Shaping a minibinder against a DUF1993 protein from Xylariales

A phenylalanine projects from a helix of the target, a DUF1993 domain-containing protein from Xylariales, into a site that mixes nonpolar side chains, charged groups and loop backbone. The binder is a miniprotein of 64 residues.

Target sequence: MVSLYSISIPVLINTLVTASDVLKKGGQHAQDKGIPISEYLDARIYEDMLPLHFQIRILAATALKAVERLTGTAPPALDADKERTTLGEWLAVIDETLEVLRGVDRAAVDGKEQTKVPCVFGPEKYEATLVDYVQGYPIPTVYFHLNMIYAILRGKGVPLGKMDYMKPLMQGFTKV

Starting binder: MSIEEKRKGLAYLAYKQYAPFAEDEALKYFLSKFGKASDEEVEKIWNKLTPEEVEEAKKIVAEQ

Co-folded model of the target and the binder:
């Protein structure tokens, strides 16, 4: 049987690593162009969509909540009241989230594939097995927000290519 | 509705519009944003709501 851990935690880690790498390239580009980083952090695809800094917040929050649902133990929450105006502050959010993910014990996760957990999203209440949860919510959600991060930065002219996105995700691949 | 009830209603409406099905951290973000906004800005935003949005916000606040 495929390990619940192996299809969840490493995938979340890889999306956060990719986000960090892509954001670092964005920061370098802003510095090289002499553009305030706030213009990147506040950038959005369209006026009624949420800005880059929100995409980073929800990427991290989705991963942290997945740890809670998979392990049964809530990690430290993001401080919703803290204003983060620098790229360094947002990279620190990613790094702290990675520390949580890398600290997850496989034994705390494996064996729970058919365990049902509540999935509450604002006023909406659902229930799912952990395998259905993983496949249907945190994985697609972190890719959605990673794609938004990539797309917003690419729209600002950051020289991102497909390899910047794919290389950290393919780390389990062996070139032959 | 009190100003605090308007803040709460606005936060839930924003969650539904911009971040539906997101984790609670998204709702906390909107609650913090509207909690820090001035009373004047809150009233300005509230007064732009449609009647349907006002009724939804009242329902949400009443259910809390």

All structures and outcomes here are computed predictions, and none is a laboratory measurement. That phenylalanine, target Phe54, meets binder Ala19 and Tyr29. The binder faces the site with its first two helices and the loop between them. Each step makes one or two substitutions in the running best, initially the starting binder, and is compared with it.

1. E23G removes the side chain of a loop glutamate that forms a salt bridge with target Arg69, lies against Lys65 and Tyr137, and hydrogen-bonds to that tyrosine through its backbone. The substitution is predicted to weaken binding and is dropped. No reliable bound arrangement emerges, plausibly because glycine gives up the charge pair and loosens the loop.

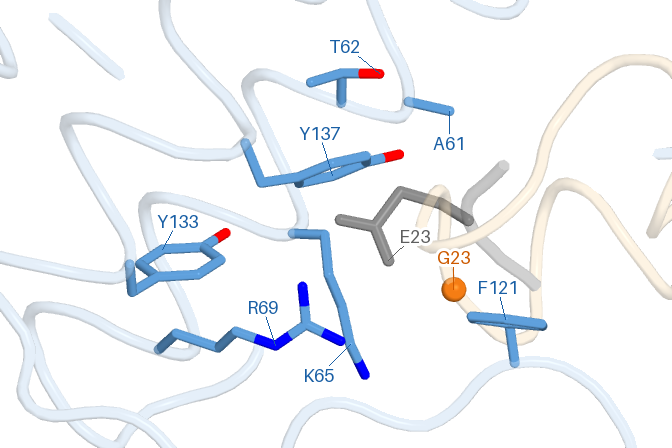
E23G near target Lys65, Arg69 and Tyr137, with the old side chain in gray, the new residue in orange and target residues in blue. Only one of the repeated predictions is pictured each time, with dashes for its possible hydrogen bonds; only those that persist from model to model count as bonds in the text.

2. F21M replaces a loop residue resting on target Phe121, Glu124 and Tyr126, while K36M replaces a second-helix lysine that touches target Asp81 and hydrogen-bonds to its backbone. Predicted binding is about the same, so the running best stays. Met21 keeps the old contacts, Met36 only grazes Asp81, and binder Glu23 gains contact with target Phe121. Neither the ring nor the lysine seems essential, although opposing effects could cancel.

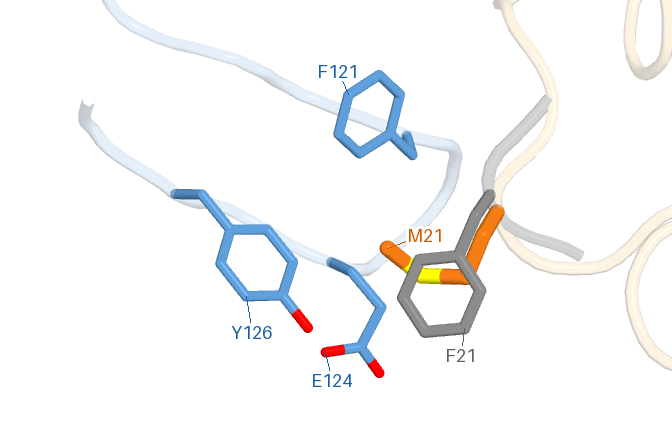
F21M beside target Phe121, Glu124 and Tyr126.

3. F30V and S32W both alter the second helix, where Phe30 leans on target Leu50 and Ser32 hydrogen-bonds to target Asp81 and the backbone of Ala80. The variant is expected to be a weaker binder and is set aside. Its placement is uncertain. Valine may fall short of the leucine, or tryptophan may crowd a small polar site.

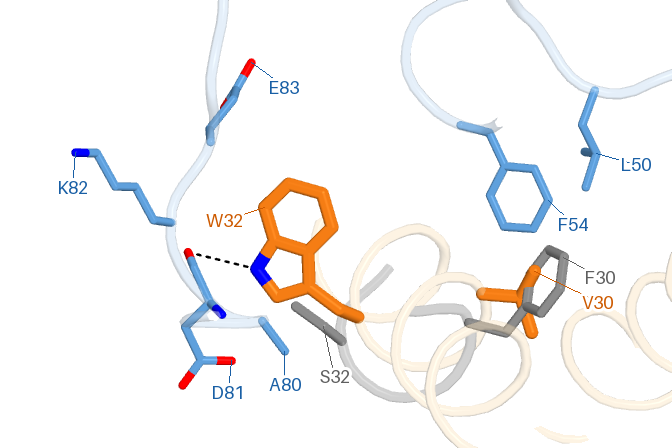
F30V and S32W with target Leu50, Phe54, Ala80 and Asp81.

4. A26E changes a second-helix alanine that brushes target Phe54 and Ile58, and K36L removes the lysine bonded to the backbone of target Asp81. Together they are predicted to weaken binding greatly, and neither is kept. The complex cannot be modelled with confidence. A carboxylate forced against nonpolar residues is a likely cost, though the leucine may contribute.

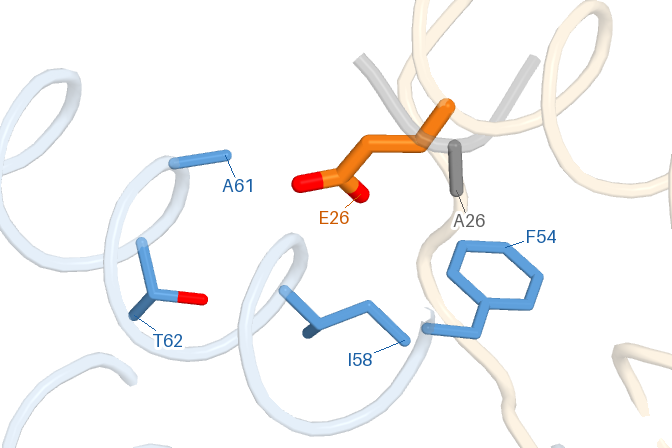
A26E facing target Phe54, Ile58 and Ala61.

5. E23W puts a large aromatic group in place of the loop glutamate paired with target Arg69. A weaker binder is expected, so Glu23 stays. There is no dependable pose to inspect. Since glycine and tryptophan both fare poorly, the lost negative charge is a simpler explanation than size.

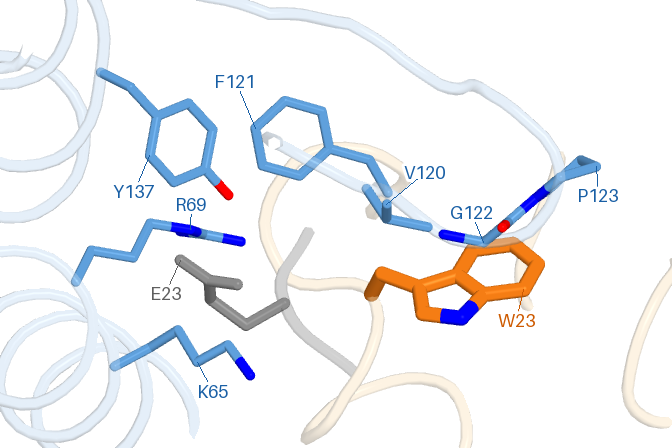
E23W, laid onto the earlier design's pose, near target Lys65, Arg69, Phe121 and Tyr137.

6. E25A shortens a second-helix glutamate that lies against target Ala61. This is predicted to strengthen binding, and the variant becomes the running best. Ala25 makes only glancing contact with target Ile58 and Ala61. The gain may come from removing a bulky, unpaired charge from a nonpolar surface, helped by alanine's preference for helices.

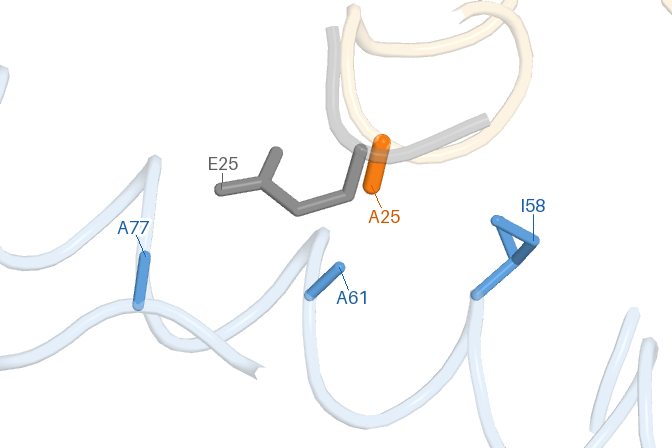
E25A next to target Ile58, Ala61 and Ala77.

7. K16Y changes a first-helix lysine with no lasting target contact, and Y18L changes a loop tyrosine that rests on target Asp48 and Leu50. The result is expected to be a stronger binder, and both substitutions are carried forward. Tyr16 lies against target Gly122 and Pro123, while Leu18 has no steady partner. Binder Pro20 gains a backbone hydrogen bond with Gly122, and binder Ala19 and Ala22 settle on target Phe54 and Ile58, respectively. Contacts with target Lys65, Glu124 and Tyr126 are lost. Aromatic rings pair well with proline, which may explain part of the gain, but this step cannot divide the credit.

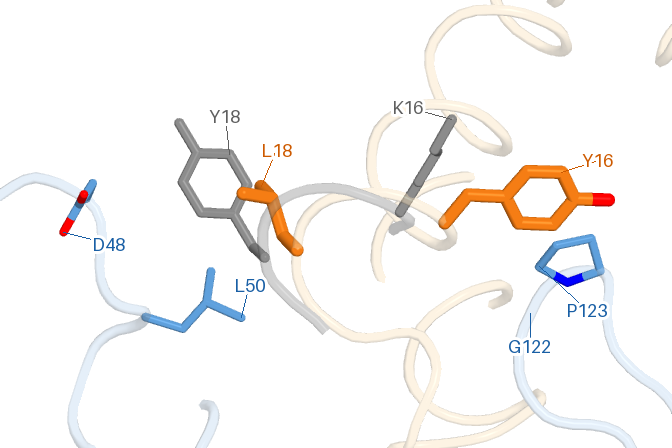
K16Y and Y18L with target Gly122, Pro123, Asp48 and Leu50.

8. S32D introduces an acid where the second-helix serine hydrogen-bonds to target Ala80 and Asp81. It is predicted to weaken binding sharply and is discarded. Asp32 sits close to the like charge of Asp81, so repulsion is the probable cause. Binder Glu23 also loses its hydrogen bond to target Tyr137.

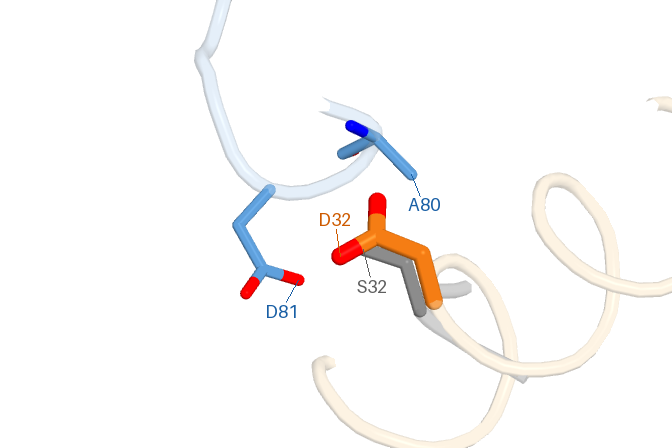
S32D beside target Ala80 and Asp81.

9. F30H exchanges the second-helix ring that leans on target Leu50 for a smaller, polar one. A much weaker binder is expected, and Phe30 is retained. The variant finds no convincing position on the target. Together with the valine in step 3, this suggests that the leucine needs a partner that is both large and nonpolar.

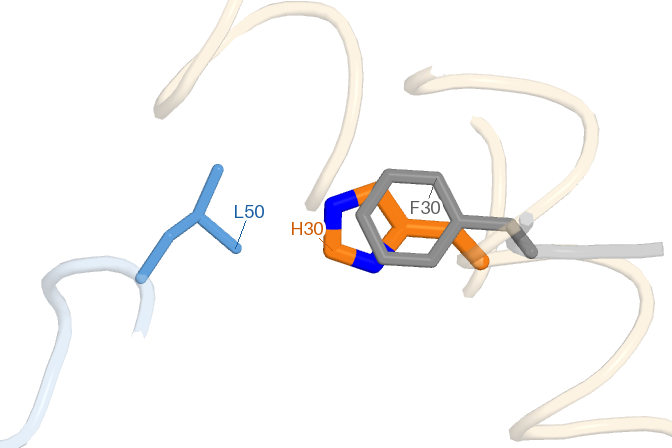
F30H next to target Leu50.

10. A25Q lengthens the second-helix alanine that skims target Ile58 and Ala61. The substitution is predicted to weaken binding, so alanine stays. Gln25 touches target Ala61 and Leu78 and hydrogen-bonds to the Leu78 backbone. However, binder Tyr15 and Ser32 lose their bonds to the backbones of target Gly122 and Ala80, and binder Glu23 leaves target Phe121. With glutamate also inferior to alanine, a long side chain here may disturb how the binder sits.

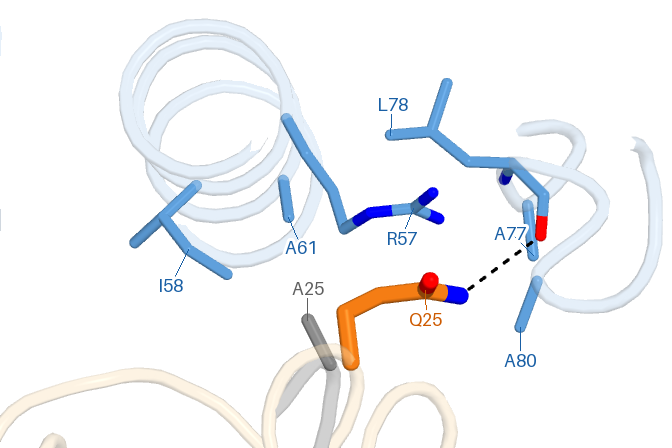
A25Q among target Ile58, Ala61, Leu78 and Ala80.

11. F21Y adds a hydroxyl to the loop phenylalanine, which touches target Phe121 and bonds through its backbone to target Tyr137. Expected binding is essentially unchanged, and the running best keeps Phe21. Tyr21 preserves the backbone bond but loses the Phe121 contact, and neighbouring loop residues give up interactions with target Phe54, Ile58 and Tyr137. The contacts do not explain why these losses cost so little.

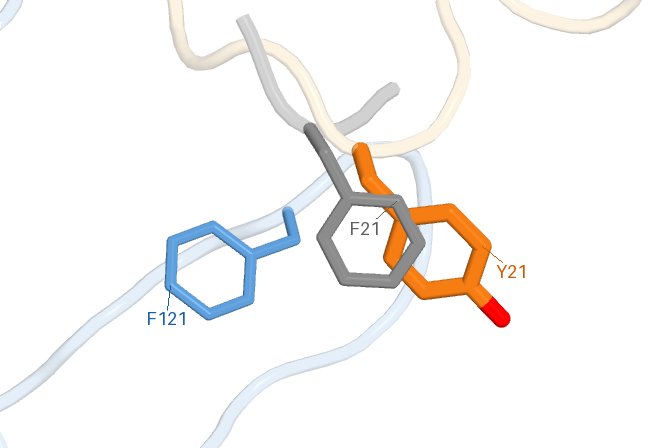
F21Y beside target Phe121.

12. A26V enlarges the second-helix alanine, which in the running best sits against target Phe54. This variant is expected to be a far weaker binder and is not kept. Val26 still meets Phe54, and binder Phe30 and Glu23 gain contacts with target Phe54 and Lys65. Yet binder Ala19, Pro20 and Ala22 lose their holds on target Phe54, Gly122 and Ile58. The branched side chain probably acts as a wedge that displaces the loop.

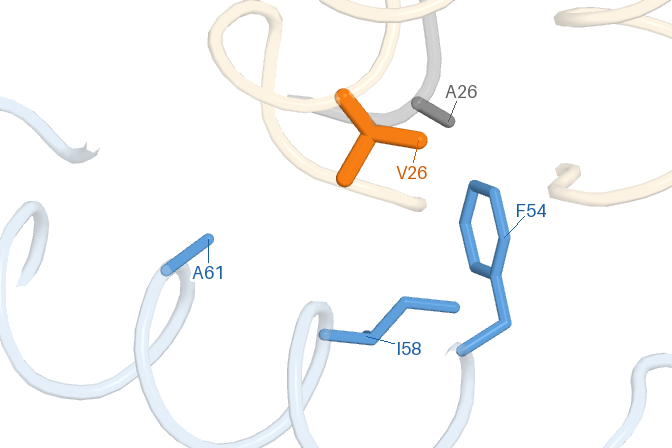
A26V facing target Phe54, Ile58 and Ala61.

13. A26G removes the methyl group with which the same alanine meets target Phe54. The change is predicted to strengthen binding and joins the running best. Gly26 only just reaches target Phe54 and Ile58, and no new contact accounts for the gain. Glycine usually destabilizes a helix, but the order of glycine, alanine and valine suggests that room matters more here.

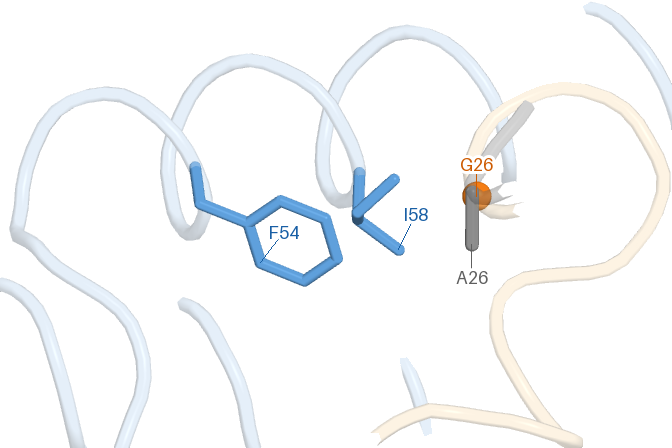
A26G facing target Phe54 and Ile58.

14. E23L replaces the loop glutamate that engages target Arg69, Phe121 and Tyr137, and A25G trims the helical alanine skimming target Ile58 and Ala61. The pair is predicted to weaken binding severely and is dropped. No trustworthy complex results. Loss of the salt bridge fits steps 1 and 5, but consecutive glycines at binder positions 25 and 26 could also fray the helix.

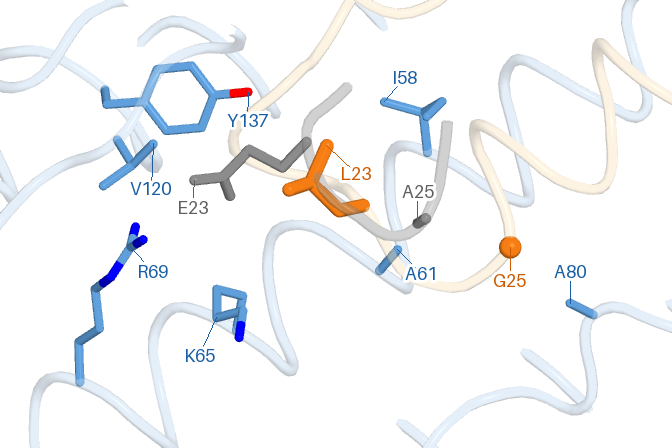
E23L and A25G with target Ile58, Ala61, Arg69 and Tyr137.

15. Y16F takes the hydroxyl from the first-helix ring on target Gly122 and Pro123, while A19Q extends the loop alanine on target Phe54. The expectation is a weaker binder, so neither is adopted. Phe16 keeps both contacts, and Gln19 touches target Leu50 as well as Phe54. A polar amide may be unwelcome on that nonpolar patch, though a role for the missing hydroxyl cannot be excluded.

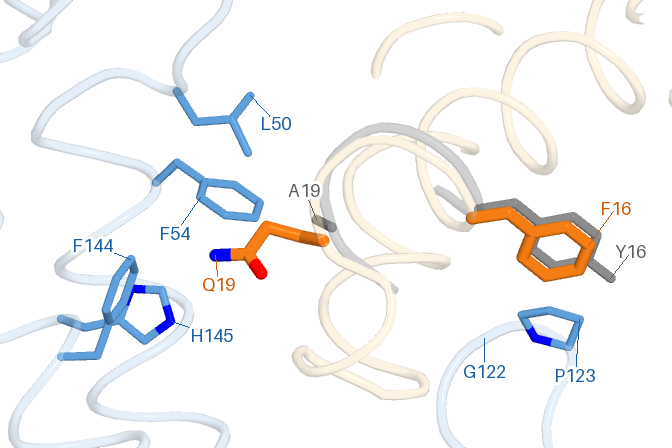
Y16F and A19Q with target Gly122, Pro123, Leu50 and Phe54.

16. A22V adds two methyl groups to the loop alanine resting on target Ile58. It is predicted to weaken binding markedly, and Ala22 remains. Val22 still touches Ile58, but binder Ala19 leaves target Phe54, and target Tyr137 loses its packing with binder Phe21 and its hydrogen bond with Glu23. The extra bulk appears to push neighbouring residues out of place.

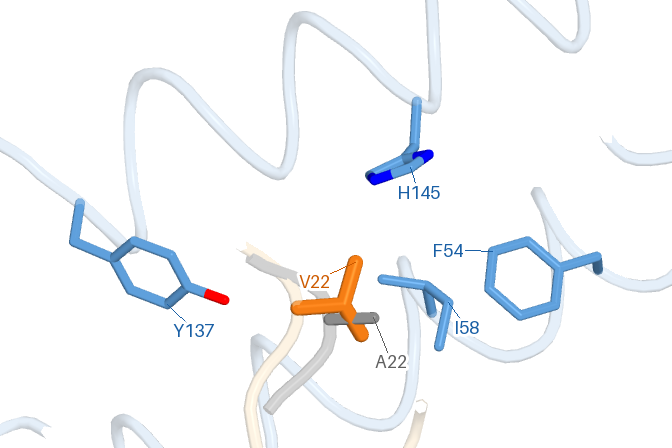
A22V among target Phe54, Ile58, Tyr137 and His145.

17. Y15H alters a first-helix tyrosine that lies on target Gly122 and hydrogen-bonds to its backbone, and G26D places an acid where glycine grazes target Phe54 and Ile58. The design is expected to be a much weaker binder and is set aside. Its bound position is unresolved. Aspartate in a tight nonpolar space would fit the other results at position 26, but the histidine's share is unknown.

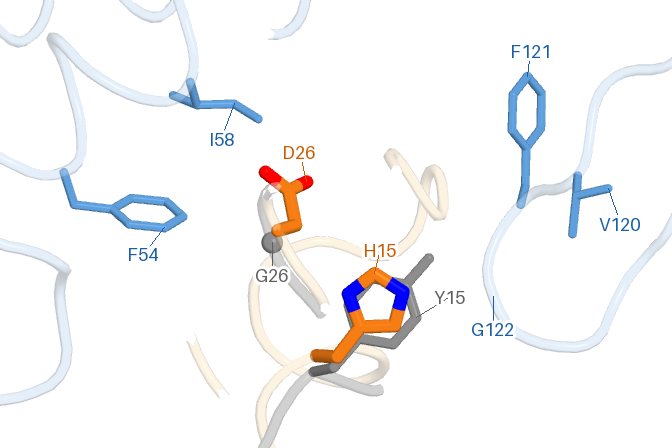
Y15H and G26D with target Phe121, Gly122, Phe54 and Ile58.

18. K44E reverses the charge of a third-helix lysine that has no persistent contact with the target. Predicted binding hardly moves, and the running best is unchanged. Glu44 has no steady partner either, which probably explains why its charge matters so little.

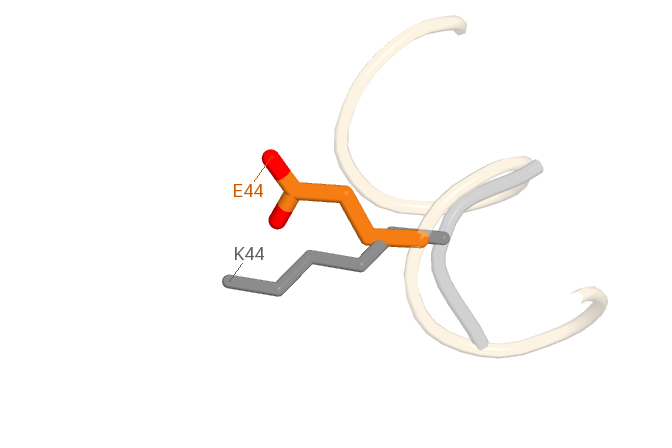
K44E, with no target residue near enough to be drawn.

19. Y16A removes the first-helix ring that covers target Gly122 and Pro123. This is predicted to weaken binding, so tyrosine is kept. Ala16 makes no stable contact with the target. Because the substitution comes alone, it supports the inference that the ring contributes to the gain in step 7.

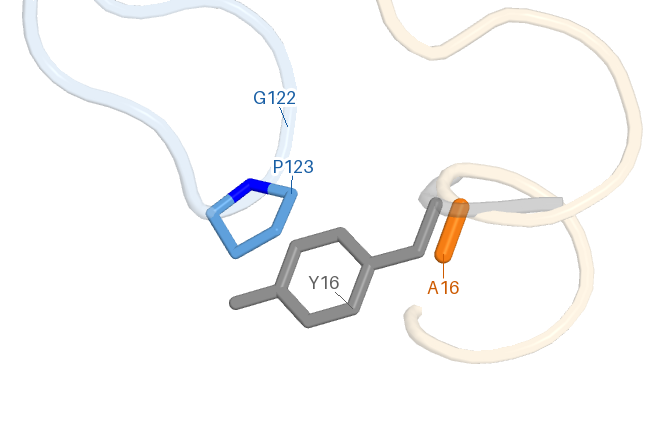
Y16A beside target Gly122 and Pro123.

The best design overall is the one from step 13, carrying K16Y, Y18L, E25A and A26G. It is expected to be a far stronger binder than the starting design, and its interface is modelled with confidence.

Final binder: MSIEEKRKGLAYLAYYQLAPFAEDAGLKYFLSKFGKASDEEVEKIWNKLTPEEVEEAKKIVAEQ

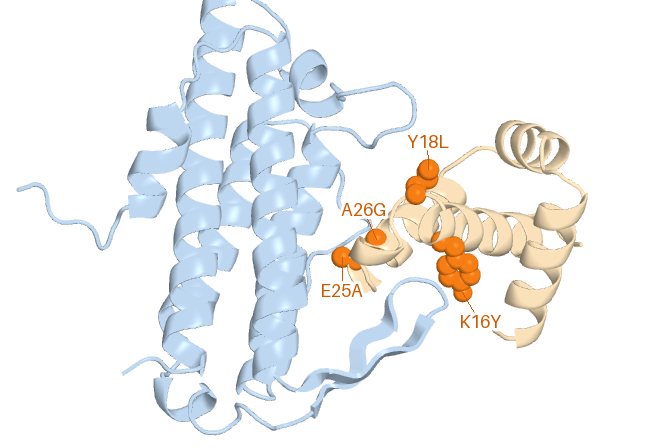
The whole final complex, with the target in pale blue, the binder in pale orange and the side chains that differ from the start as orange spheres.

The predictions favor a binder with small residues where it passes closest to the target's nonpolar helix surface. Facing target Phe54, Ile58 and Ala61, they prefer glycine at binder position 26, alanine at 22 and 25, and, less certainly, alanine at 19. Aromatic residues flank this region. Binder Tyr15 and Tyr16 cover the target loop at Gly122 and Pro123, binder Phe30 meets target Leu50, and binder Tyr29, which no step varies, rests on target His53, Phe54 and Arg57.

Among polar contacts, the predictions favor glutamate at binder position 23 for target Arg69 and Tyr137, and a small, neutral hydrogen-bonding residue at 32 for target Ala80 and Asp81. Binder Pro20 and Phe21 supply backbone hydrogen bonds, and the side chains at 21 and 36 appear to allow some variation. The changes to avoid are added bulk at 22, 25 or 26, loss of the acid at 23, loss of the ring at 16, a polar ring at 30, and a negative charge beside target Asp81.